# Designing a minibinder against catenin alpha-2

The binder covers a helical surface of catenin alpha-2, where hydrophobic side chains lie among charged ones. It is a 65-residue minibinder that meets this surface with two helices. Nothing here has been made or tested, so all structures and binding effects are predictions.

Target sequence: MDVFKDQWEKQVRVLTEAVDDITSVDDFLSVSENHILEDVNKCVIALQEGDVDTLDRTAGAIRGRAARVIHIINAEMENYEAGVYTEKVLEATKLLSETGNHGY

Starting binder, the first working design: MSKKLTKEERRKERIKIVKKIISLLKKLIKIAEERGSNSESLDEDLAVIKALIVVLEFYLKVLKN

Modelled complex:
Amino acid sequence: MDVFKDQWEKQVRVLTEAVDDITSVDDFLSVSENHILEDVNKCVIALQEGDVDTLDRTAGAIRGRAARVIHIINAEMENYEAGVYTEKVLEATKLLSETGNHGY
Amino acid sequence: MSKKLTKEERRKERIKIVKKIISLLKKLIKIAEERGSNSESLDEDLAVIKALIVVLEFYLKVLKN
């Protein structure tokens, strides 16, 4: 079934282009916002139904998306004039990265 | 009918998206706190999500300056 291979190749291309293109950052953030919106809506429903397992799983998916967004924003700081707020972004991402990467 | 946004229009659009993401993440935290979180796994995930909110709040300041 070539449809799945084609979709996979498109995803790889999108990620590669996002690394190399400023407009690709906007596309990545827009896609991420849409995914987070869907997952938050699932969490609302899970809360209403008392579905603890779905809430936990969906929050984990959002956490995974969050890690990717943080990486992209950290890389993006090179494109802005250094200042107090770019420093704060880099500090916040550094602390999170050290916790996640070193955590054993 | 423009194929291309200006740099300023792109910046404004990015600000909108980041604000929406922050709003959604804050909503998630409220949902989890209403549940009265008792899961270590959820607490760890929420800590990362809260850190993302902090990162995004500072990123908004970068974008607006």
């Amino acid at each position: 079934m070539d449809v799945f291979k084609d979709q996979w190749e498109k995803q790889v291309r999108v990620l590669t282009e996002a690394v190399d293109d400023i407009t690709s950052v906007d596309d990545f953030l827009s896609v991420s916002e849409n995914h987070i919106l869907e997952d938050v809506n699932k969490c609302v429903i899970a809360l209403q139904e008392g579905d603890v397992d779905t809430l936990d799983r969906t929050a984990g998916a959002i956490r995974g998306r969050a890690a990717r967004v943080i990486h992209i924003i950290n890389a993006e700081m090179e494109n802005y004039e250094a200042g107090v707020y770019t420093e704060k972004v880099l500090e916040a991402t550094k602390l999170l990265s050290e916790t996640g990467n070193h955590g054993y | 009918m423009s194929k291309k946004l200006t740099k300023e229009e792109r910046r404004k659009e990015r600000i909108k998206i980041v604000k929406k993401i922050i709003s959604l993440l804050k909503k998630l935290i409220k949902i989890a706190e209403e549940r009265g979180s008792n899961s270590e796994s959820l607490d760890e995930d929420l800590a990362v999500i809260k850190a993302l909110i902090v990162v995004l709040e500072f990123y908004l300041k970068v974008l607006k300056n």

## Candidate 1

Does L63I carry a binding penalty? None is predicted, and no bonus either, so the working design stands. Both leucine and isoleucine rest against target Tyr80, suggesting that either shape suits this end of helix 2.

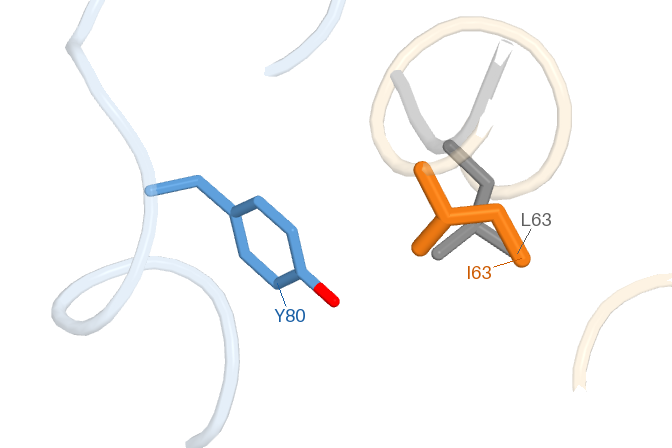
L63I beside target Tyr80, with the old side chain gray, the new one orange and target residues blue, as in all close-ups. Here and below, any dashes link polar atoms that lie close in one sampled model; the text follows the consensus of the predictions, so the two can differ.

## Candidate 2

Does R14H make the binder bind better? No, predicted binding is far worse. In helix 1, Arg14 forms salt bridges with target Asp26 and Glu76, hydrogen-bonds to Tyr80 and the Ile22 backbone, and lies against Val25 and Leu29. Histidine keeps only Leu29, probably because it is shorter and mostly uncharged.

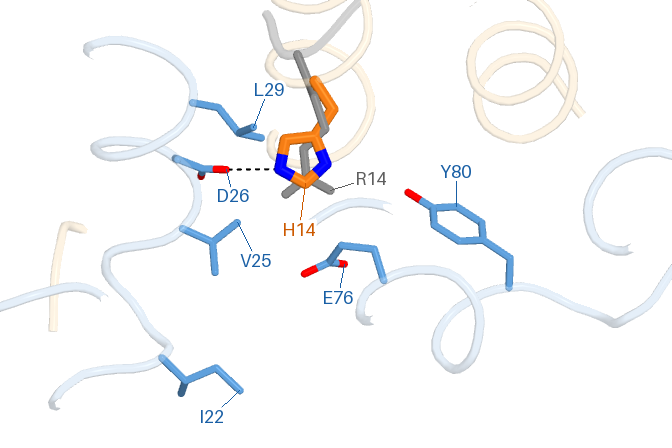
R14H with target Ile22, Asp26, Leu29, Glu76 and Tyr80.

## Candidate 3

Does the I49L variant bind more tightly than the working design? No, the prediction is weaker binding. Ile49 in helix 2 touches target Ile62 and Arg63, while leucine meets only Ile62. Isoleucine's branching may fit better against Arg63.

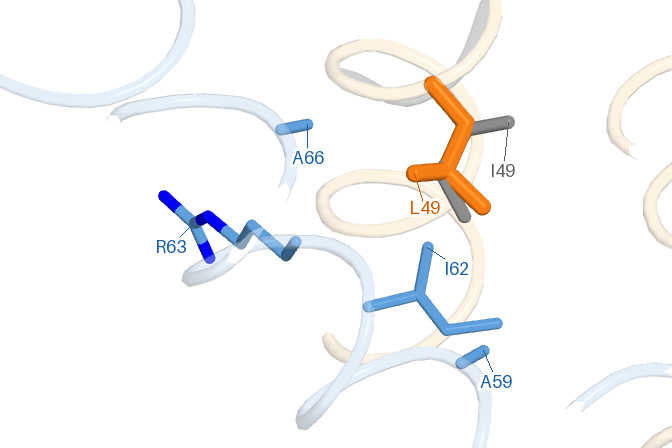
I49L with target Ile62 and Arg63.

## Candidate 4

Would I21F+L24Y+L52W+Y59V give a better or a worse binder? A far worse one, by prediction. The original residues cover target Glu33, Ile36, Leu37 and the stretch from Ala66 to Tyr80. The variant cannot be placed reliably on the target. Three larger rings might crowd the interface, but no single change can be blamed.

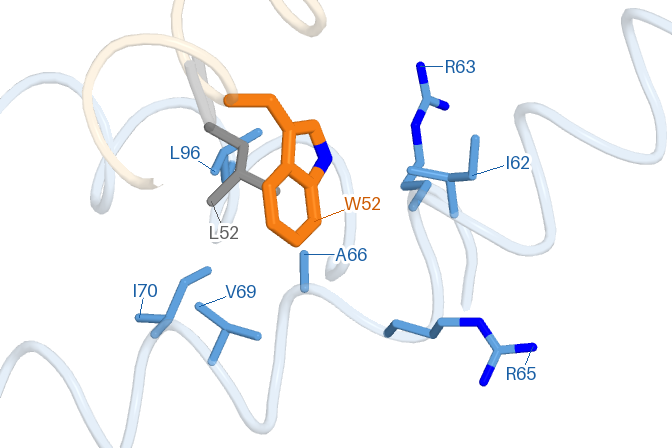
L52W with target Ala66, Val69 and Ile70.

## Candidate 5

How does V55T affect complex formation? It is predicted to favor it, and this becomes the working design. Val55 in helix 2 touches target Ala92 and Thr93, whereas threonine meets Ile70, Val89 and Ala92. Binder Leu56 also gains Ile70. Threonine is similar in size and shows no hydrogen bond to the target, so the benefit may come from altered packing.

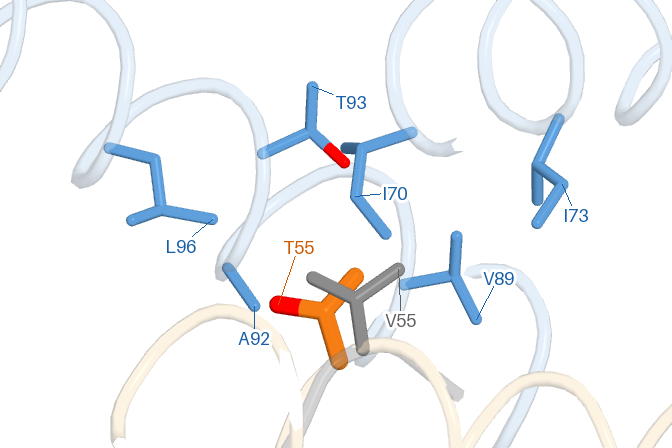
V55T with target Ile70, Val89, Ala92 and Thr93.

## Candidate 6

Is there a binding penalty from L52A? None, the model gives it a bonus, and it joins V55T in the working design. Leu52 touches target Ala66, Ala67, Ile70 and Leu96, and alanine keeps only Ile70, which hardly explains a gain. A smaller residue may let helix 2 settle differently, since binder Tyr59 gains a hydrogen bond to target Tyr80.

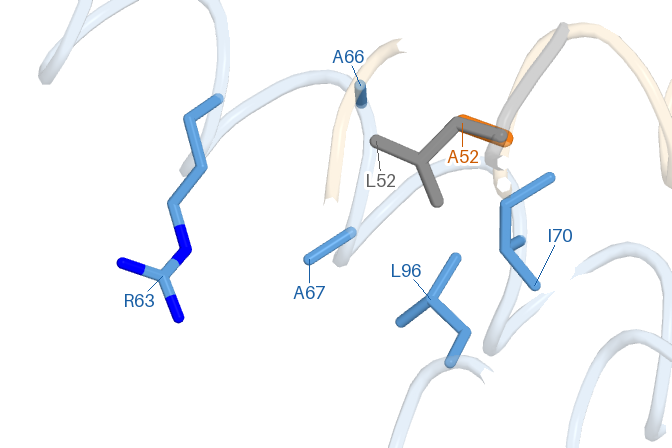
L52A with target Ala66, Ala67, Ile70 and Leu96.

## Candidate 7

Does I49P improve binding? No, computed binding drops sharply. Ile49 rests on target Arg63, while proline only grazes Ile62 and Ala66. Binder Asp45 also loses its salt bridge to target Arg63. Proline lacks a backbone NH and probably distorts helix 2.

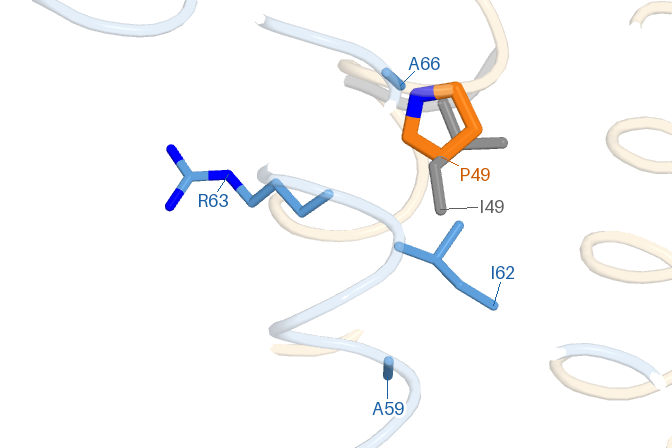
I49P with target Ile62, Arg63 and Ala66.

## Candidate 8

Does the I21A+L28M+L42A+L56F variant hold the target more tightly? No, it is expected to bind far more weakly. Before the changes, Ile21 meets target Glu33, Leu28 meets Cys43, Ala59 and Ile62, and Leu56 meets Ile70, while Leu42 makes little contact. Afterward no dependable binding arrangement emerges, leaving the cause unclear.

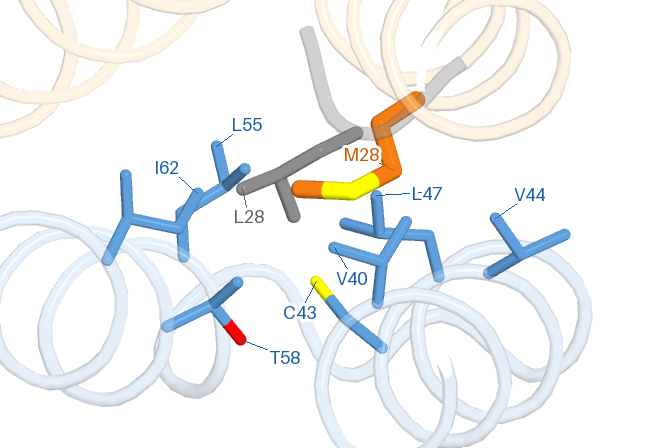
L28M with target Val40, Cys43 and Ile62.

## Candidate 9

Is the binder better or worse with Y59W? It is predicted to be worse. Tyr59 in helix 2 lies against target Ile73, Met77 and Tyr80, also hydrogen-bonding to the last. Tryptophan keeps Ile73 and Met77 but trades Tyr80 for Leu29. The larger ring, without a hydroxyl, seems a poorer fit.

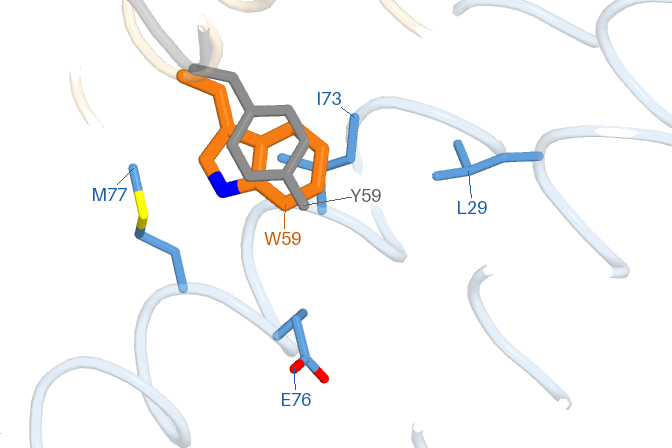
Y59W with target Leu29, Ile73 and Met77, the old binder laid onto the new pose.

## Candidate 10

What does A51E+Y59H+K61R+L63F do to complex formation? It is predicted to disfavor it strongly. Positions 51 and 61 lose target Leu96 and Tyr85, respectively, and position 63 moves from Tyr80 to Met77. His59 keeps target Ile73 and hydrogen-bonds to Asn74, but gives up Met77 and Tyr80. The combined loss of nonpolar contact along helix 2 may be responsible.

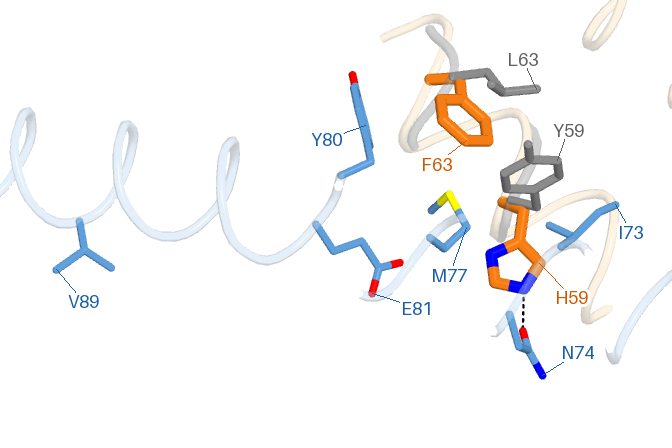
Y59H+L63F with target Ile73, Asn74, Met77 and Tyr80.

## Candidate 11

Any binding penalty from L28Y+R35Q+D45S+Y59R? Yes, a large one is predicted. Tyr28 touches more of the target than leucine does and adds hydrogen bonds, including one to Thr58. However, Gln35 and Ser45 give up the salt bridges to target Asp56 and Arg63, and Arg59 exchanges target Tyr80 for Asn74. The lost charge pairs may outweigh the new contacts, though none of these changes is tried alone.

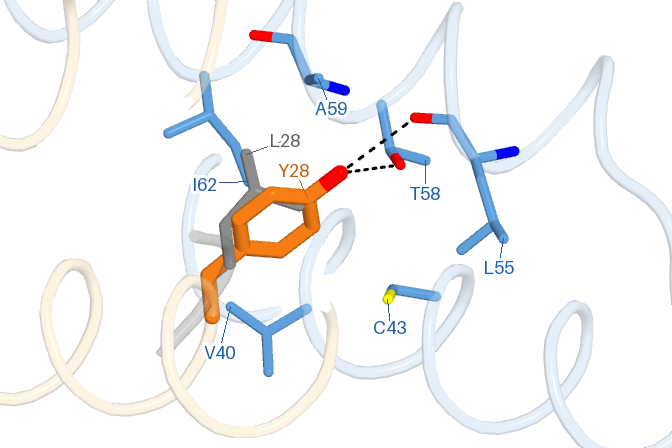
L28Y with target Val40, Cys43, Thr58 and Ile62.

## Candidate 12

Does V62F strengthen binding? No, modelled binding stays about the same, and the change is set aside. Near the end of helix 2, phenylalanine keeps valine's contact with target Tyr80 and swaps Tyr85 and Thr86 for Met77 and Glu81, apparently an even trade.

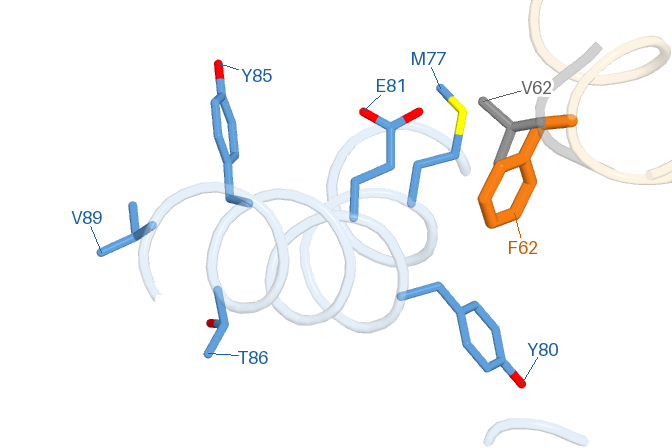
V62F with target Met77, Tyr80, Glu81, Tyr85 and Thr86.

## Candidate 13

Does the I17T+K20R+A51T+V62F variant bind more tightly than the working design? Yes, according to the prediction, and all four changes are carried forward. Thr17 keeps target Leu29 but drops Ser30, and Arg20 preserves lysine's salt bridge to target Glu33. Thr51 loses target Leu96, while Phe62 again meets target Met77, Tyr80 and Glu81. These contacts do not account for the gain. V62F is neutral alone, so the other changes or their combination presumably matter.

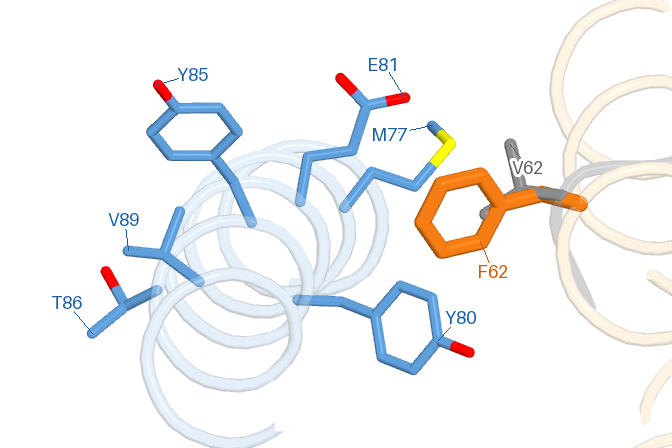
V62F in this combination, with target Met77, Tyr80 and Glu81.

## Candidate 14

Does I49P make this updated binder better or worse? Far worse, in the model. Proline exchanges isoleucine's contact with target Arg63 for Ala66, and binder Leu28 and Ile31 also lose contacts. As before, a distorted helix is a plausible cause.

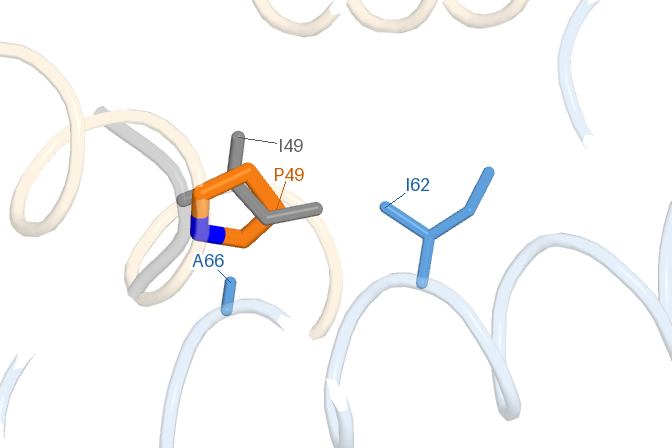
I49P with target Ile62 and Ala66, the old binder laid onto the new pose.

## Candidate 15

How does K27R bear on complex formation? It is predicted to leave it largely unaffected, so Lys27 stays in helix 1. Both side chains lie against target Val40, probably through their similar hydrocarbon stems.

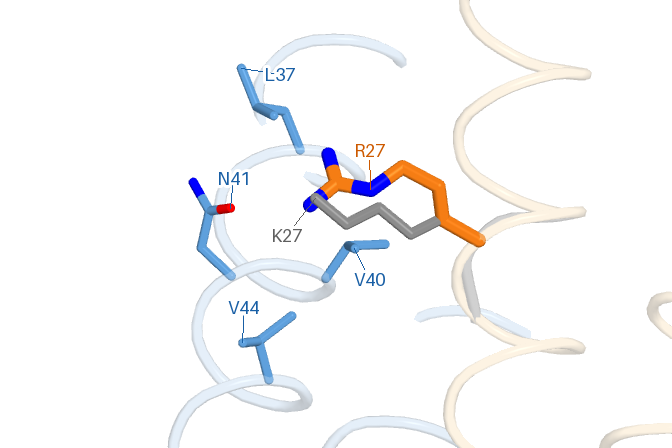
K27R with target Val40, the old binder laid onto the new pose.

## Candidate 16

Does L25F cost any binding? No real cost or gain is predicted, and Leu25 remains in helix 1. Phenylalanine keeps target Ile36 and Ala66 and adds Ile62, while binder Leu56 loses target Ile70. There seems to be room for a ring, but little reward.

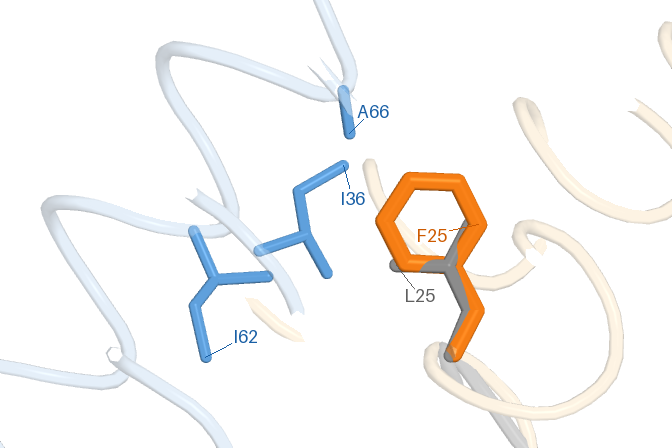
L25F with target Ile36, Ile62 and Ala66.

## Candidate 17

Does I31F help the binder bind? No, it is expected to bind worse. Ile31 in helix 1 sits against target Cys43, Val44 and Leu47. Phenylalanine loses Cys43, and binder Leu25, Leu28 and Arg35 each shed a contact, suggesting that the ring disturbs the helix's fit.

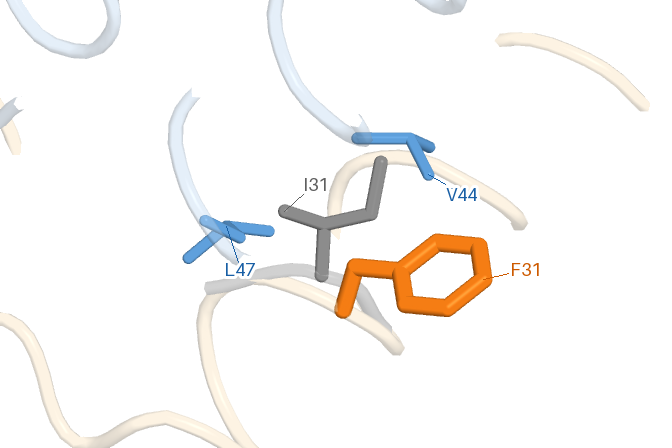
I31F with target Val44 and Leu47, the old binder laid onto the new pose.

## Candidate 18

Is the R14H+L24N+A52V+T55E variant a tighter binder? No, its predicted binding is much weaker. His14 hydrogen-bonds to target Asp26 but loses both salt bridges, and Asn24 keeps target Leu37 while losing Ile36 and Val40. Val52 and Glu55 retain target Ile70, adding Ala66 and Val89, respectively. R14H is very costly alone in an earlier design, so it probably contributes here.

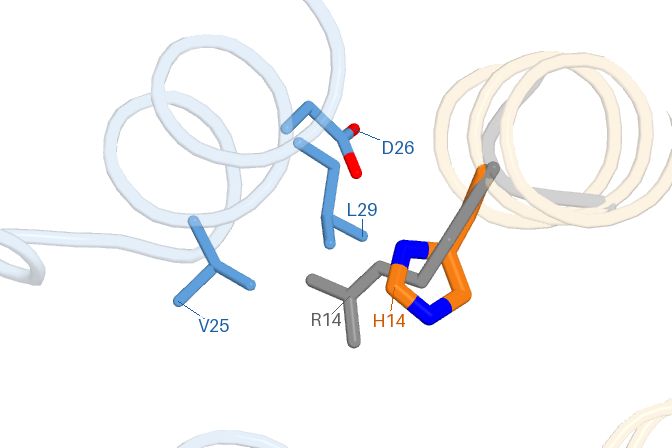
R14H with target Val25, Asp26 and Leu29, the old binder laid onto the new pose.

## Candidate 19

Would R14W yield a better or a worse binder? The prediction is a far worse one, with no reliable placement on the target. Tryptophan cannot reproduce arginine's salt bridges to target Asp26 and Glu76, which again points to a need for reach and positive charge.

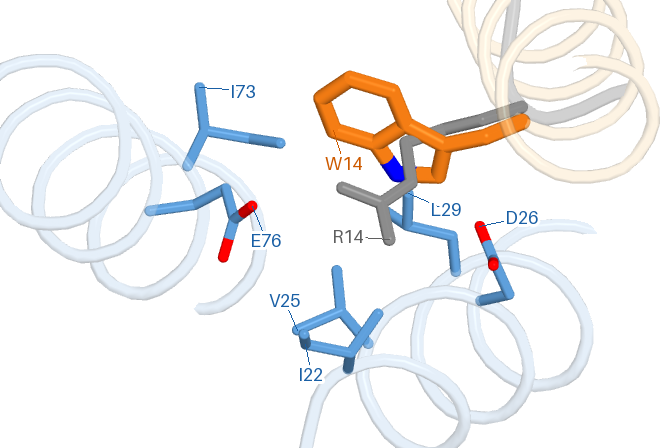
R14W with target Ile22, Asp26 and Glu76, the variant laid onto the earlier design's pose.

## What the target wants from a binder

The best design is candidate 13, which carries I17T+K20R+A51T+L52A+V55T+V62F and is predicted to bind far better than the starting binder, with a confidently modelled interface.

Final sequence: MSKKLTKEERRKERIKTVKRIISLLKKLIKIAEERGSNSESLDEDLAVIKTAIVTLEFYLKFLKN

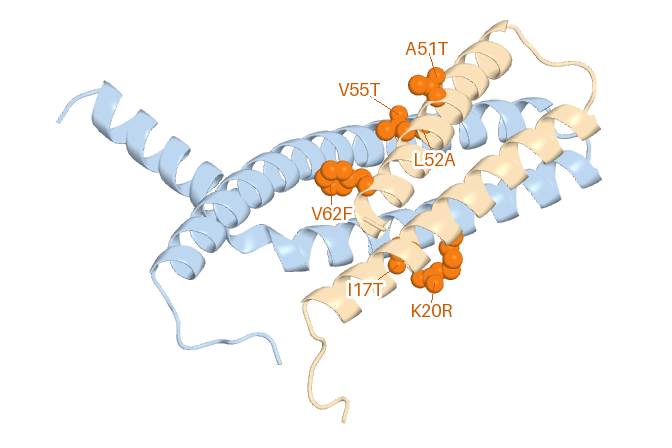
The final complex, with the target pale blue, the binder pale orange and side chains that differ from the start as orange spheres.

The predictions most clearly favor arginine at binder position 14, paired with target Asp26 and Glu76. Binder Arg20, Arg35 and Asp45 add salt bridges to target Glu33, Asp56 and Arg63, respectively, though their separate worth is untested. In helix 1, aliphatic Leu24, Leu28 and Ile31 cover the target's hydrophobic stretch from Ile36 to Leu47.

In helix 2, the predictions favor isoleucine at 49 against target Arg63, small alanine at 52 and threonine at 55 beside target Ile70, and tyrosine at 59 against target Ile73 and Met77. Binder positions 25, 27, 62 and 63 tolerate the alternatives tried. The changes to avoid are histidine or tryptophan at 14, proline or leucine at 49, phenylalanine at 31 and tryptophan at 59.